A phenylalanine on a helix, with small and nonpolar residues on one side and lysines on the other, marks this site on an anti-sigma factor antagonist from Fibrobacterota.

Target sequence: MNENPEILTIEQIENYPAARLLRFVGDLDSTNAEATSNRILALLNDNVKTLVADFAKLRYINSTGLGALLFVNKKVKEIGGVFKVANGNENVLEIIEIIGADQLLEIYASLEDALRTLN

Starting minibinder, 83 residues: MTRLERIARALVREAFPDEEYEIEVFITLVPRRLTEEIRKEPGGILIDYDPEDTIVYVVFVALRRPDGSVGFYDLIVPPSRLN

Co-folded model of the target and the binder:
């Protein structure tokens, strides 16, 4: 059993086989931004082009972490997909809004709202 | 490519003079007083401010190297550099 915490867990979404749920836990910053982006982009293929990021347990993000999300968003769009972000806490959303990334990302108040937009 | 994006890419090449990489940039506007709150990371690159600037551009950079690695950086760019 792996005893180290993971920043990201990946789940299928019931009834949406073309989508993946990305659950973030802890902090997204320079220490894990590259590895996290690589894991996410490896999910994409002809059959999986919708990604829903759940930030319910994401406590902190900085500019480097946001840069990684913007990069993921761009790569997903390049293959005709969509990247959605949900459940950000007040601190995370404030950082996103301060640096204007909310103009570049699809952000939903809740996971339920994001899932309602699928298909 | 927009004029702003072209200028931003040129600034990234000045900051990272490595000749073998691909660049993706994302540009936002941020009140200058808030830049310290968002940049508490080593490896960020700051371009000198005009002391009278009240807003700045934040240029997020994904730099892909030939070995496949990707570096994530940001530049803070005063509006005067984009004339």
């Amino acid at each position: 059993m792996n005893e180290n915490p993971e920043i990201l867990t990946i789940e299928q979404i019931e009834n949406y086989p073309a989508a993946r749920l990305l659950r973030f836990v802890g902090d997204l910053d320079s220490t894990n931004a590259e590895a996290t982006s690589n894991r996410i982009l490896a999910l994409l293929n002809d059959n999986v082009k919708t990604l829903v990021a759940d930030f319910a347990k994401l406590r902190y993000i900085n500019s480097t972490g946001l840069g990684a999300l913007l990069f993921v968003n761009k790569k997903v769009k390049e293959i005709g997909g969509v990247f959605k972000v949900a459940n950000g806490n007040e601190n995370v959303l404030e950082i996103i809004e301060i640096i204007g990334a909310d103009q570049l990302l699809e952000i939903y108040a809740s996971l339920e709202d994001a899932l309602r937009t699928l298909n | 490519m927009t004029r702003l994006e072209r200028i931003a890419r040129a600034l990234v090449r000045e900051a990272f003079p490595d000749e073998e990489y691909e660049i993706e940039v994302f540009i936002t506007l941020v009140p200058r007083r808030l830049t310290e709150e968002i940049r508490k990371e080593p490896g960020g690159i700051l371009i000198d401010y005009d002391p009278e600037d009240t807003i700045v551009y934040v240029v997020f950079v994904a730099l892909r190297r030939p070995d496949g690695s990707v570096g994530f950086y940001d530049l803070i760019v005063p509006p005067s550099r984009l004339n």

All structures and outcomes here are computed predictions, and real binding may differ. Each round alters the best design so far and is compared with it.

Binder F60, on strand 3, rests against target S63, G67, L70 and I99. Does F60->V undermine what the starting design does well?

Result: Yes, it undermines predicted binding. No reliable bound arrangement emerges, perhaps because valine cannot fill the space over target G67.

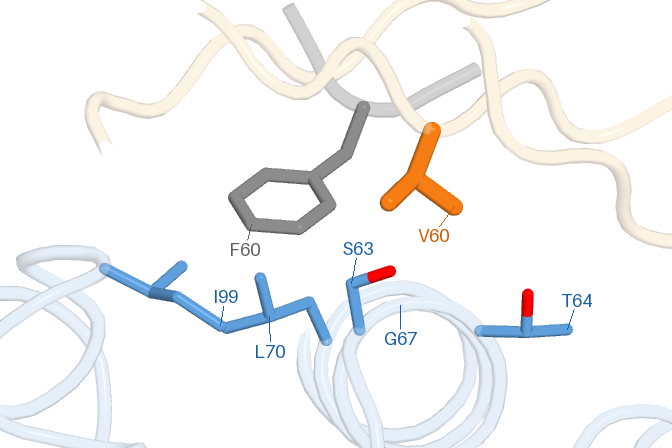
F60->V, with the old side chain gray, the new one orange, and target residues including G67, L70 and I99 blue. Each close-up shows one of several predicted models, with close polar atoms joined by dashes; the description keeps to bonds found in a majority of the models.

Binder V70, on strand 4, touches target F71 and hydrogen-bonds through its backbone to target E34. How does the V70->I variant bind by comparison?

Result: About as well, by prediction, so valine stays. Isoleucine keeps the same contacts, suggesting that its extra carbon adds little.

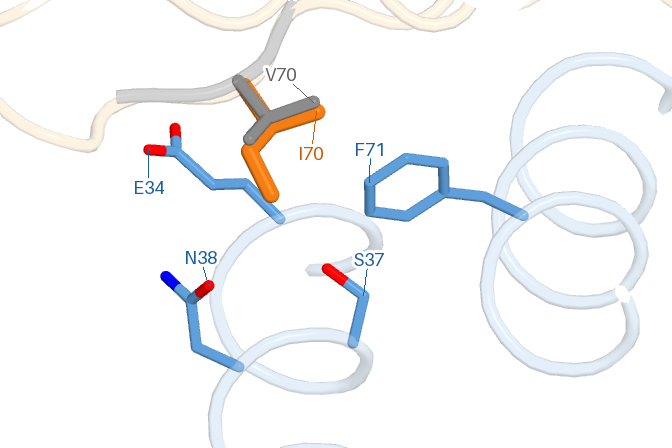
V70->I beside target E34 and F71.

Binder F72, on strand 4, lies among target A33, E34, S37, G67, A68 and F71. Should F72->S be avoided?

Result: Yes, predicted binding drops. The binder can no longer be placed with confidence, probably because a small polar serine leaves this pocket between helices empty.

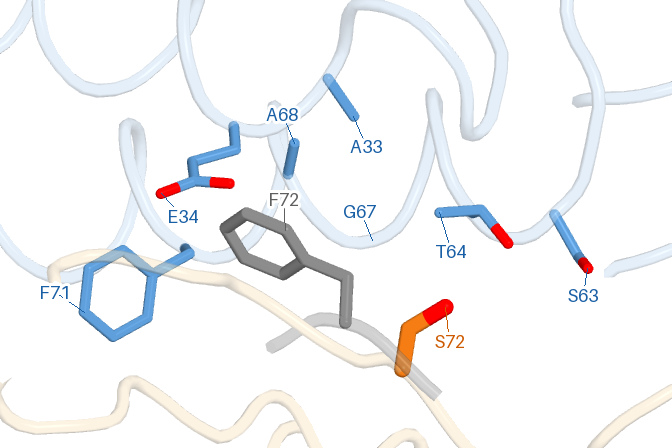
F72->S among target A33, E34, G67, A68 and F71.

Binder D74, on strand 4, hydrogen-bonds to target S63. What is the predicted effect of D74->V on binding?

Result: Positive, and the change is kept. Valine sits against target S63, likely sparing the cost of stripping water from a charged group.

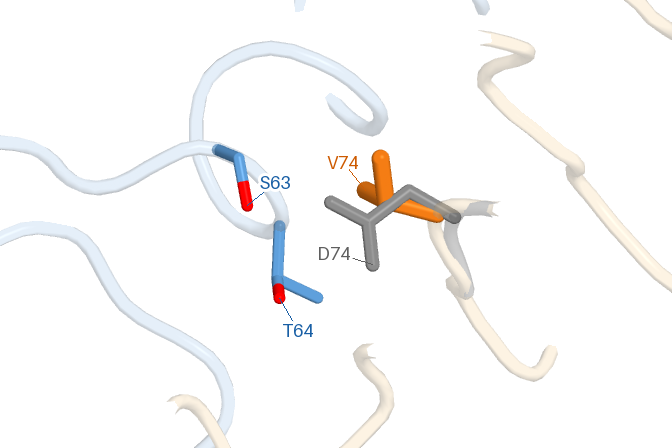
D74->V beside target S63 and T64.

Binder G44, on strand 2, has no lasting target contact. Is the interaction likely to be reinforced by G44->V?

Result: Yes, the predicted gain is large, and valine is carried forward. It only grazes target S63, so contacts explain little. Valine favors strands and may steady the fold where glycine is flexible.

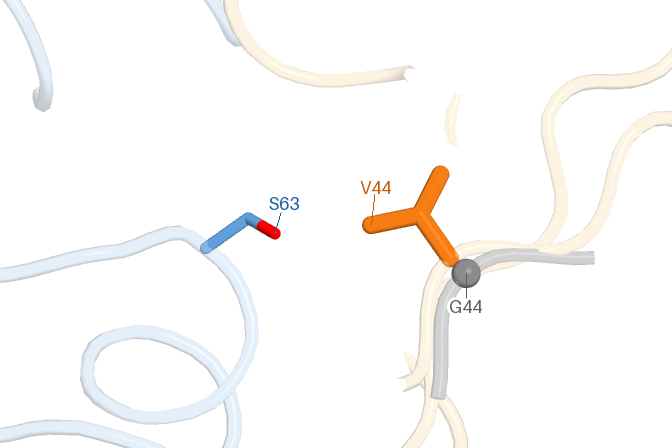
G44->V near target S63.

Binder I38, on helix 2, touches target S63 and I99, while binder loop residue E41 meets target N62 and hydrogen-bonds to S63. Do I38->A and E41->D render the binder less effective?

Result: Yes, it is predicted to be less effective, and both are dropped. D41 preserves the glutamate's contacts, whereas A38 loses target I99 and hardly reaches S63. Lost packing is plausible, but neither change is tested alone.

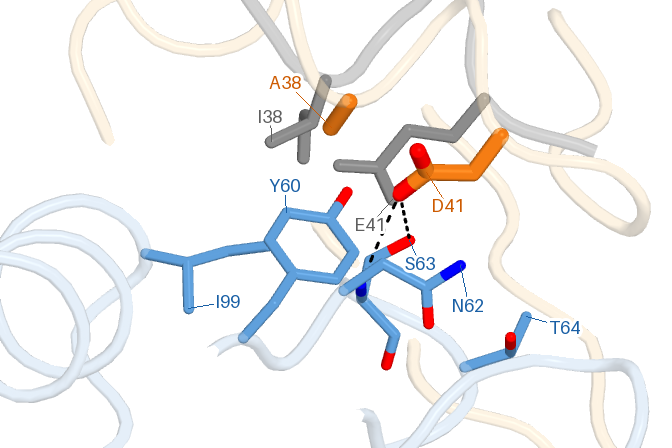
I38->A and E41->D with target N62, S63 and I99.

Binder E24, on strand 1, touches target F71, forms salt bridges with K74 and K75, and lies near the target's like-charged E78. Binder loop residue T35 has no stable contact. Do E24->D and T35->P undermine the best design so far?

Result: No, they are predicted to build on it, and both stay. D24 keeps target F71 and K74 but leaves K75 and E78, while P35 meets target I98. Less repulsion, a stiffer loop or the new packing could each contribute.

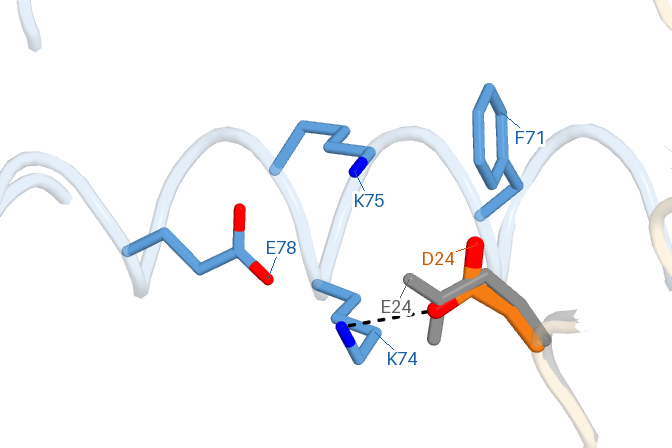
E24->D with target F71, K74, K75 and E78.

Binder L29, on strand 1, makes no regular contact, while F60 covers target G67, L70 and I99. How does a variant with L29->R and F60->V bind by comparison?

Result: More weakly, by prediction, so neither is kept. R29 finds no partner, and V60 retains only target L70. Since F60->V alone also fares worse, the missing ring is the likelier cause.

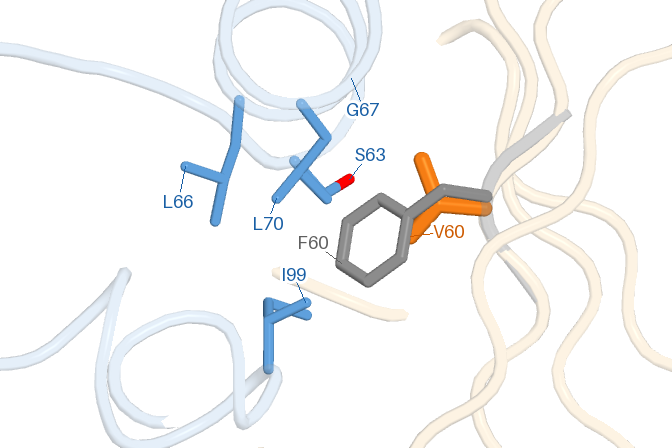
F60->V facing target G67, L70 and I99.

Binder L29 has no steady partner, and V74 touches target S63 and T64. Should the pair L29->M and V74->M be avoided?

Result: Yes, computed binding drops, and the pair is set aside. The M29 backbone hydrogen-bonds to target Q103, and M74 touches target S63 and I99. However, binder V58 loses target I99 and binder F60 loses target G67, so the longer M74 may crowd its neighbors.

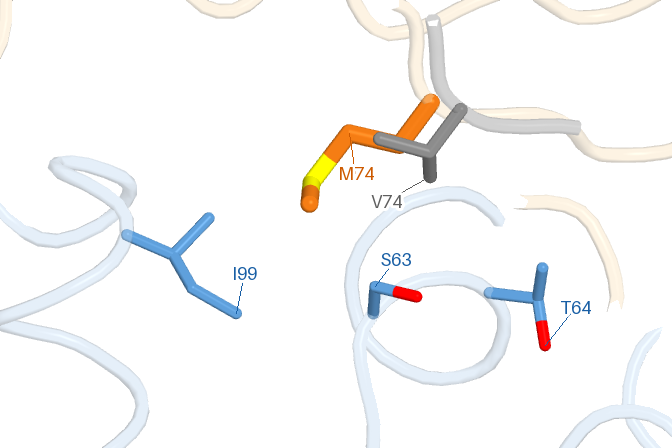
V74->M with target S63, T64 and I99.

Binder E41 engages target N62 and S63, while binder R64, on strand 3, leans on target F71 near K75. What is the predicted effect of E41->H with R64->D?

Result: Negative, so neither stays. H41 keeps the same contacts, while D64 scarcely reaches target F71. An acid might be expected to suit the nearby target lysine, and the contacts do not settle which change is responsible.

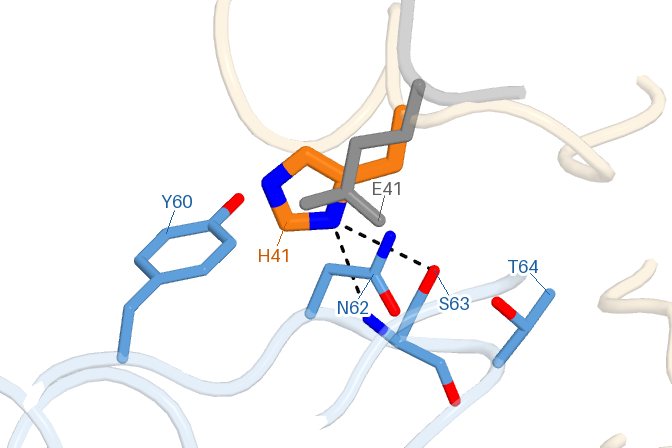
E41->H beside target Y60, N62 and S63.

Binder loop residue R32 grazes target I98, and binder F60 covers target G67, L70 and I99. Is the interaction likely to be reinforced by R32->W with F60->V?

Result: No, it is predicted to be undermined, and both are discarded. W32 makes no lasting contact, and V60 again holds only target L70, pointing once more to the lost ring.

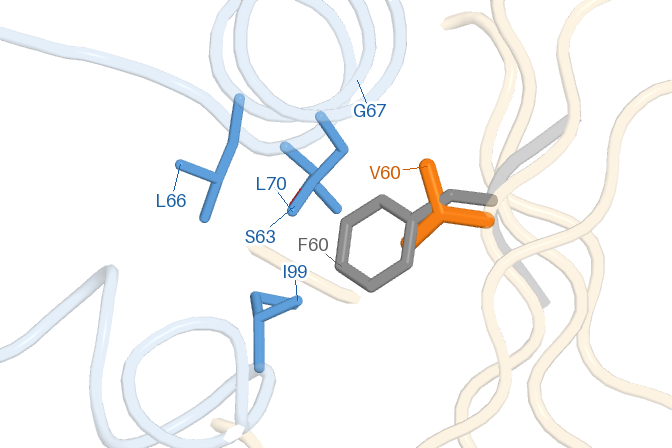
F60->V near target L66, G67, L70 and I99.

Binder I38 now only brushes target S63, I98 and I99. Does I38->M render the binder less effective?

Result: No, it is modelled as about equally effective, and isoleucine stays. Methionine settles against target I98 and I99, but the cost of ordering its flexible chain may offset that packing.

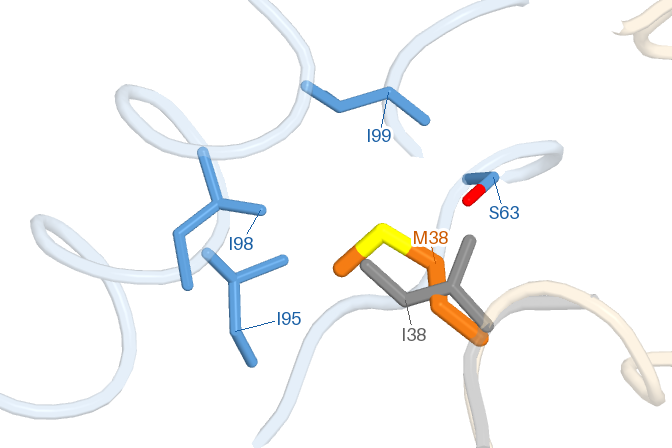
I38->M with target S63, I98 and I99.

On binder strand 1, F26 contacts target L70, F71 and K74, and I27 skims target L104. Do F26->I and I27->L undermine the best design so far?

Result: No, the variant keeps pace in the prediction, though it is not adopted. Neither new residue holds a steady contact, which suggests that this ring is dispensable despite its packing.

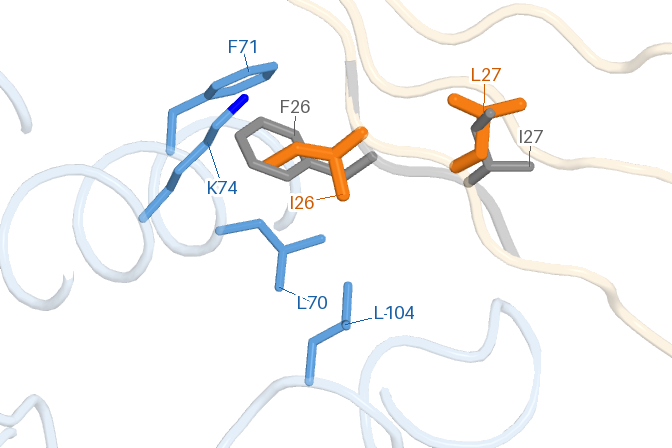
F26->I and I27->L with target L70, F71, K74 and L104.

Binder L4, on helix 1, has no regular target contact, and R32 grazes target I98. How does a variant with L4->R and R32->N bind by comparison?

Result: More tightly, by prediction, and both are kept. Neither new residue steadily touches the target, so the effect is probably indirect. Binder T28 and the L29 backbone now engage target Q103, and binder L34 meets target I98.

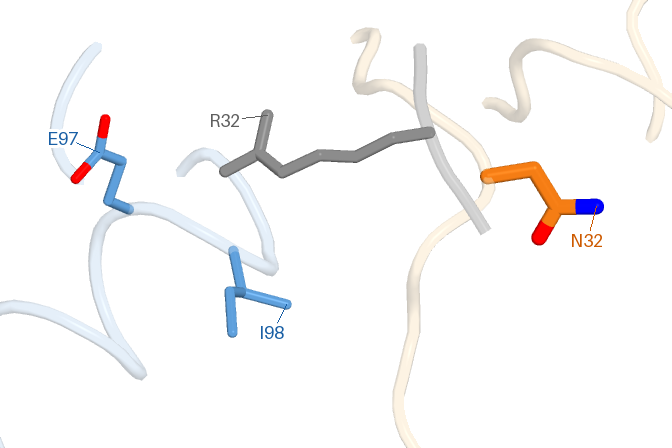
R32->N near target E97 and I98.

Binder R39, on helix 2, lacks a stable contact, while R64 leans on target F71. Should the pair R39->Y and R64->T be avoided?

Result: Not necessarily; it is predicted to be neutral, and is not kept. Y39 finds no partner and T64 just brushes target F71. Less repulsion from target K75 may balance the lost packing.

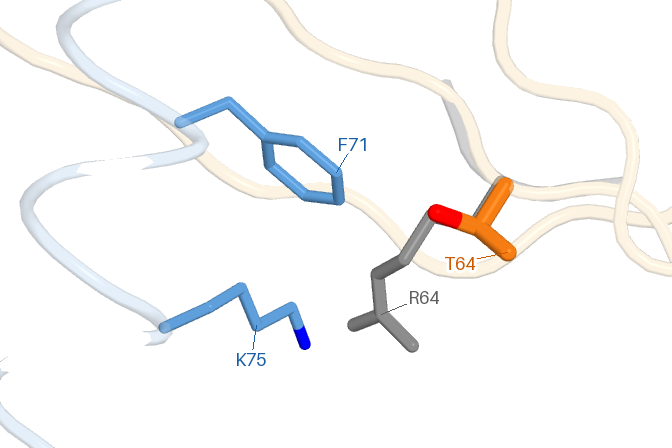
R64->T beside target F71 and K75.

Binder R64 rests on target F71, and binder Y73, on strand 4, skims target T64. What is the predicted effect of R64->T with Y73->H?

Result: Neutral, so the design stays as it is. Both new residues touch those partners only lightly, suggesting that neither original side chain is essential.

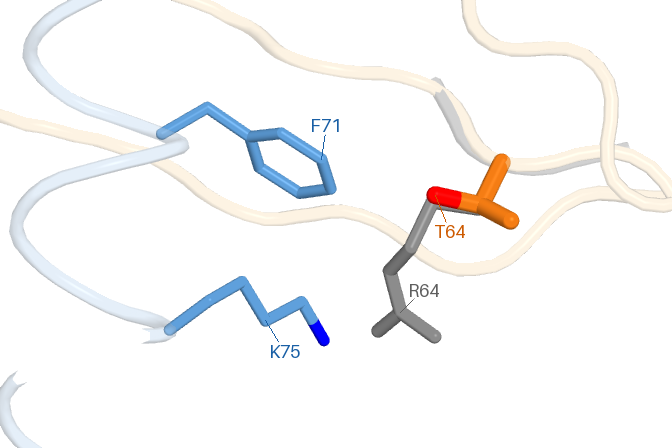
R64->T with target F71 and K75.

The best design overall carries L4->R, E24->D, R32->N, T35->P, G44->V and D74->V, and is predicted to bind far better than the start.

Its sequence: MTRRERIARALVREAFPDEEYEIDVFITLVPNRLPEEIRKEPGVILIDYDPEDTIVYVVFVALRRPDGSVGFYVLIVPPSRLN

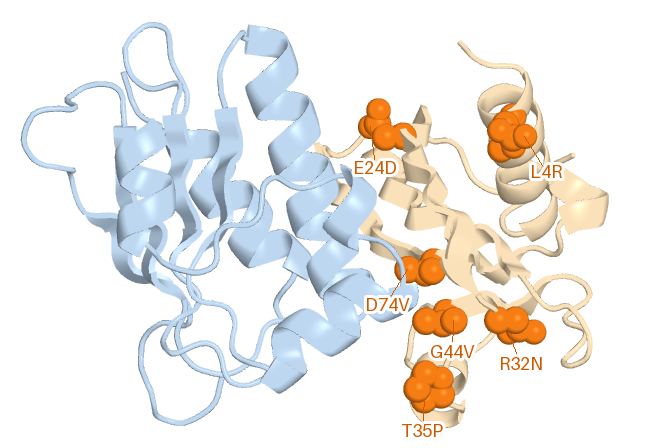
The whole final complex, with the target pale blue, the binder pale orange, and side chains that differ from the start as orange spheres.

The predictions favor a binder with aromatic rings at 60 and 72, covering the target helix around G67, L70 and F71. They also favor a compact nonpolar valine at 74 against target S63 and, most strongly, valine over glycine in the strand at 44. Isoleucine or methionine suits binder position 38, and E41 supplies hydrogen bonds to target S63. Binder D24 with P35, and R4 with N32, are favored as pairs, while positions 26 and 70 tolerate isoleucine and 64 tolerates threonine.

The predictions argue against shrinking binder F60 or F72 and against aspartate at 74. They also disfavor the binder combinations A38 with D41, M29 with M74, and H41 with D64.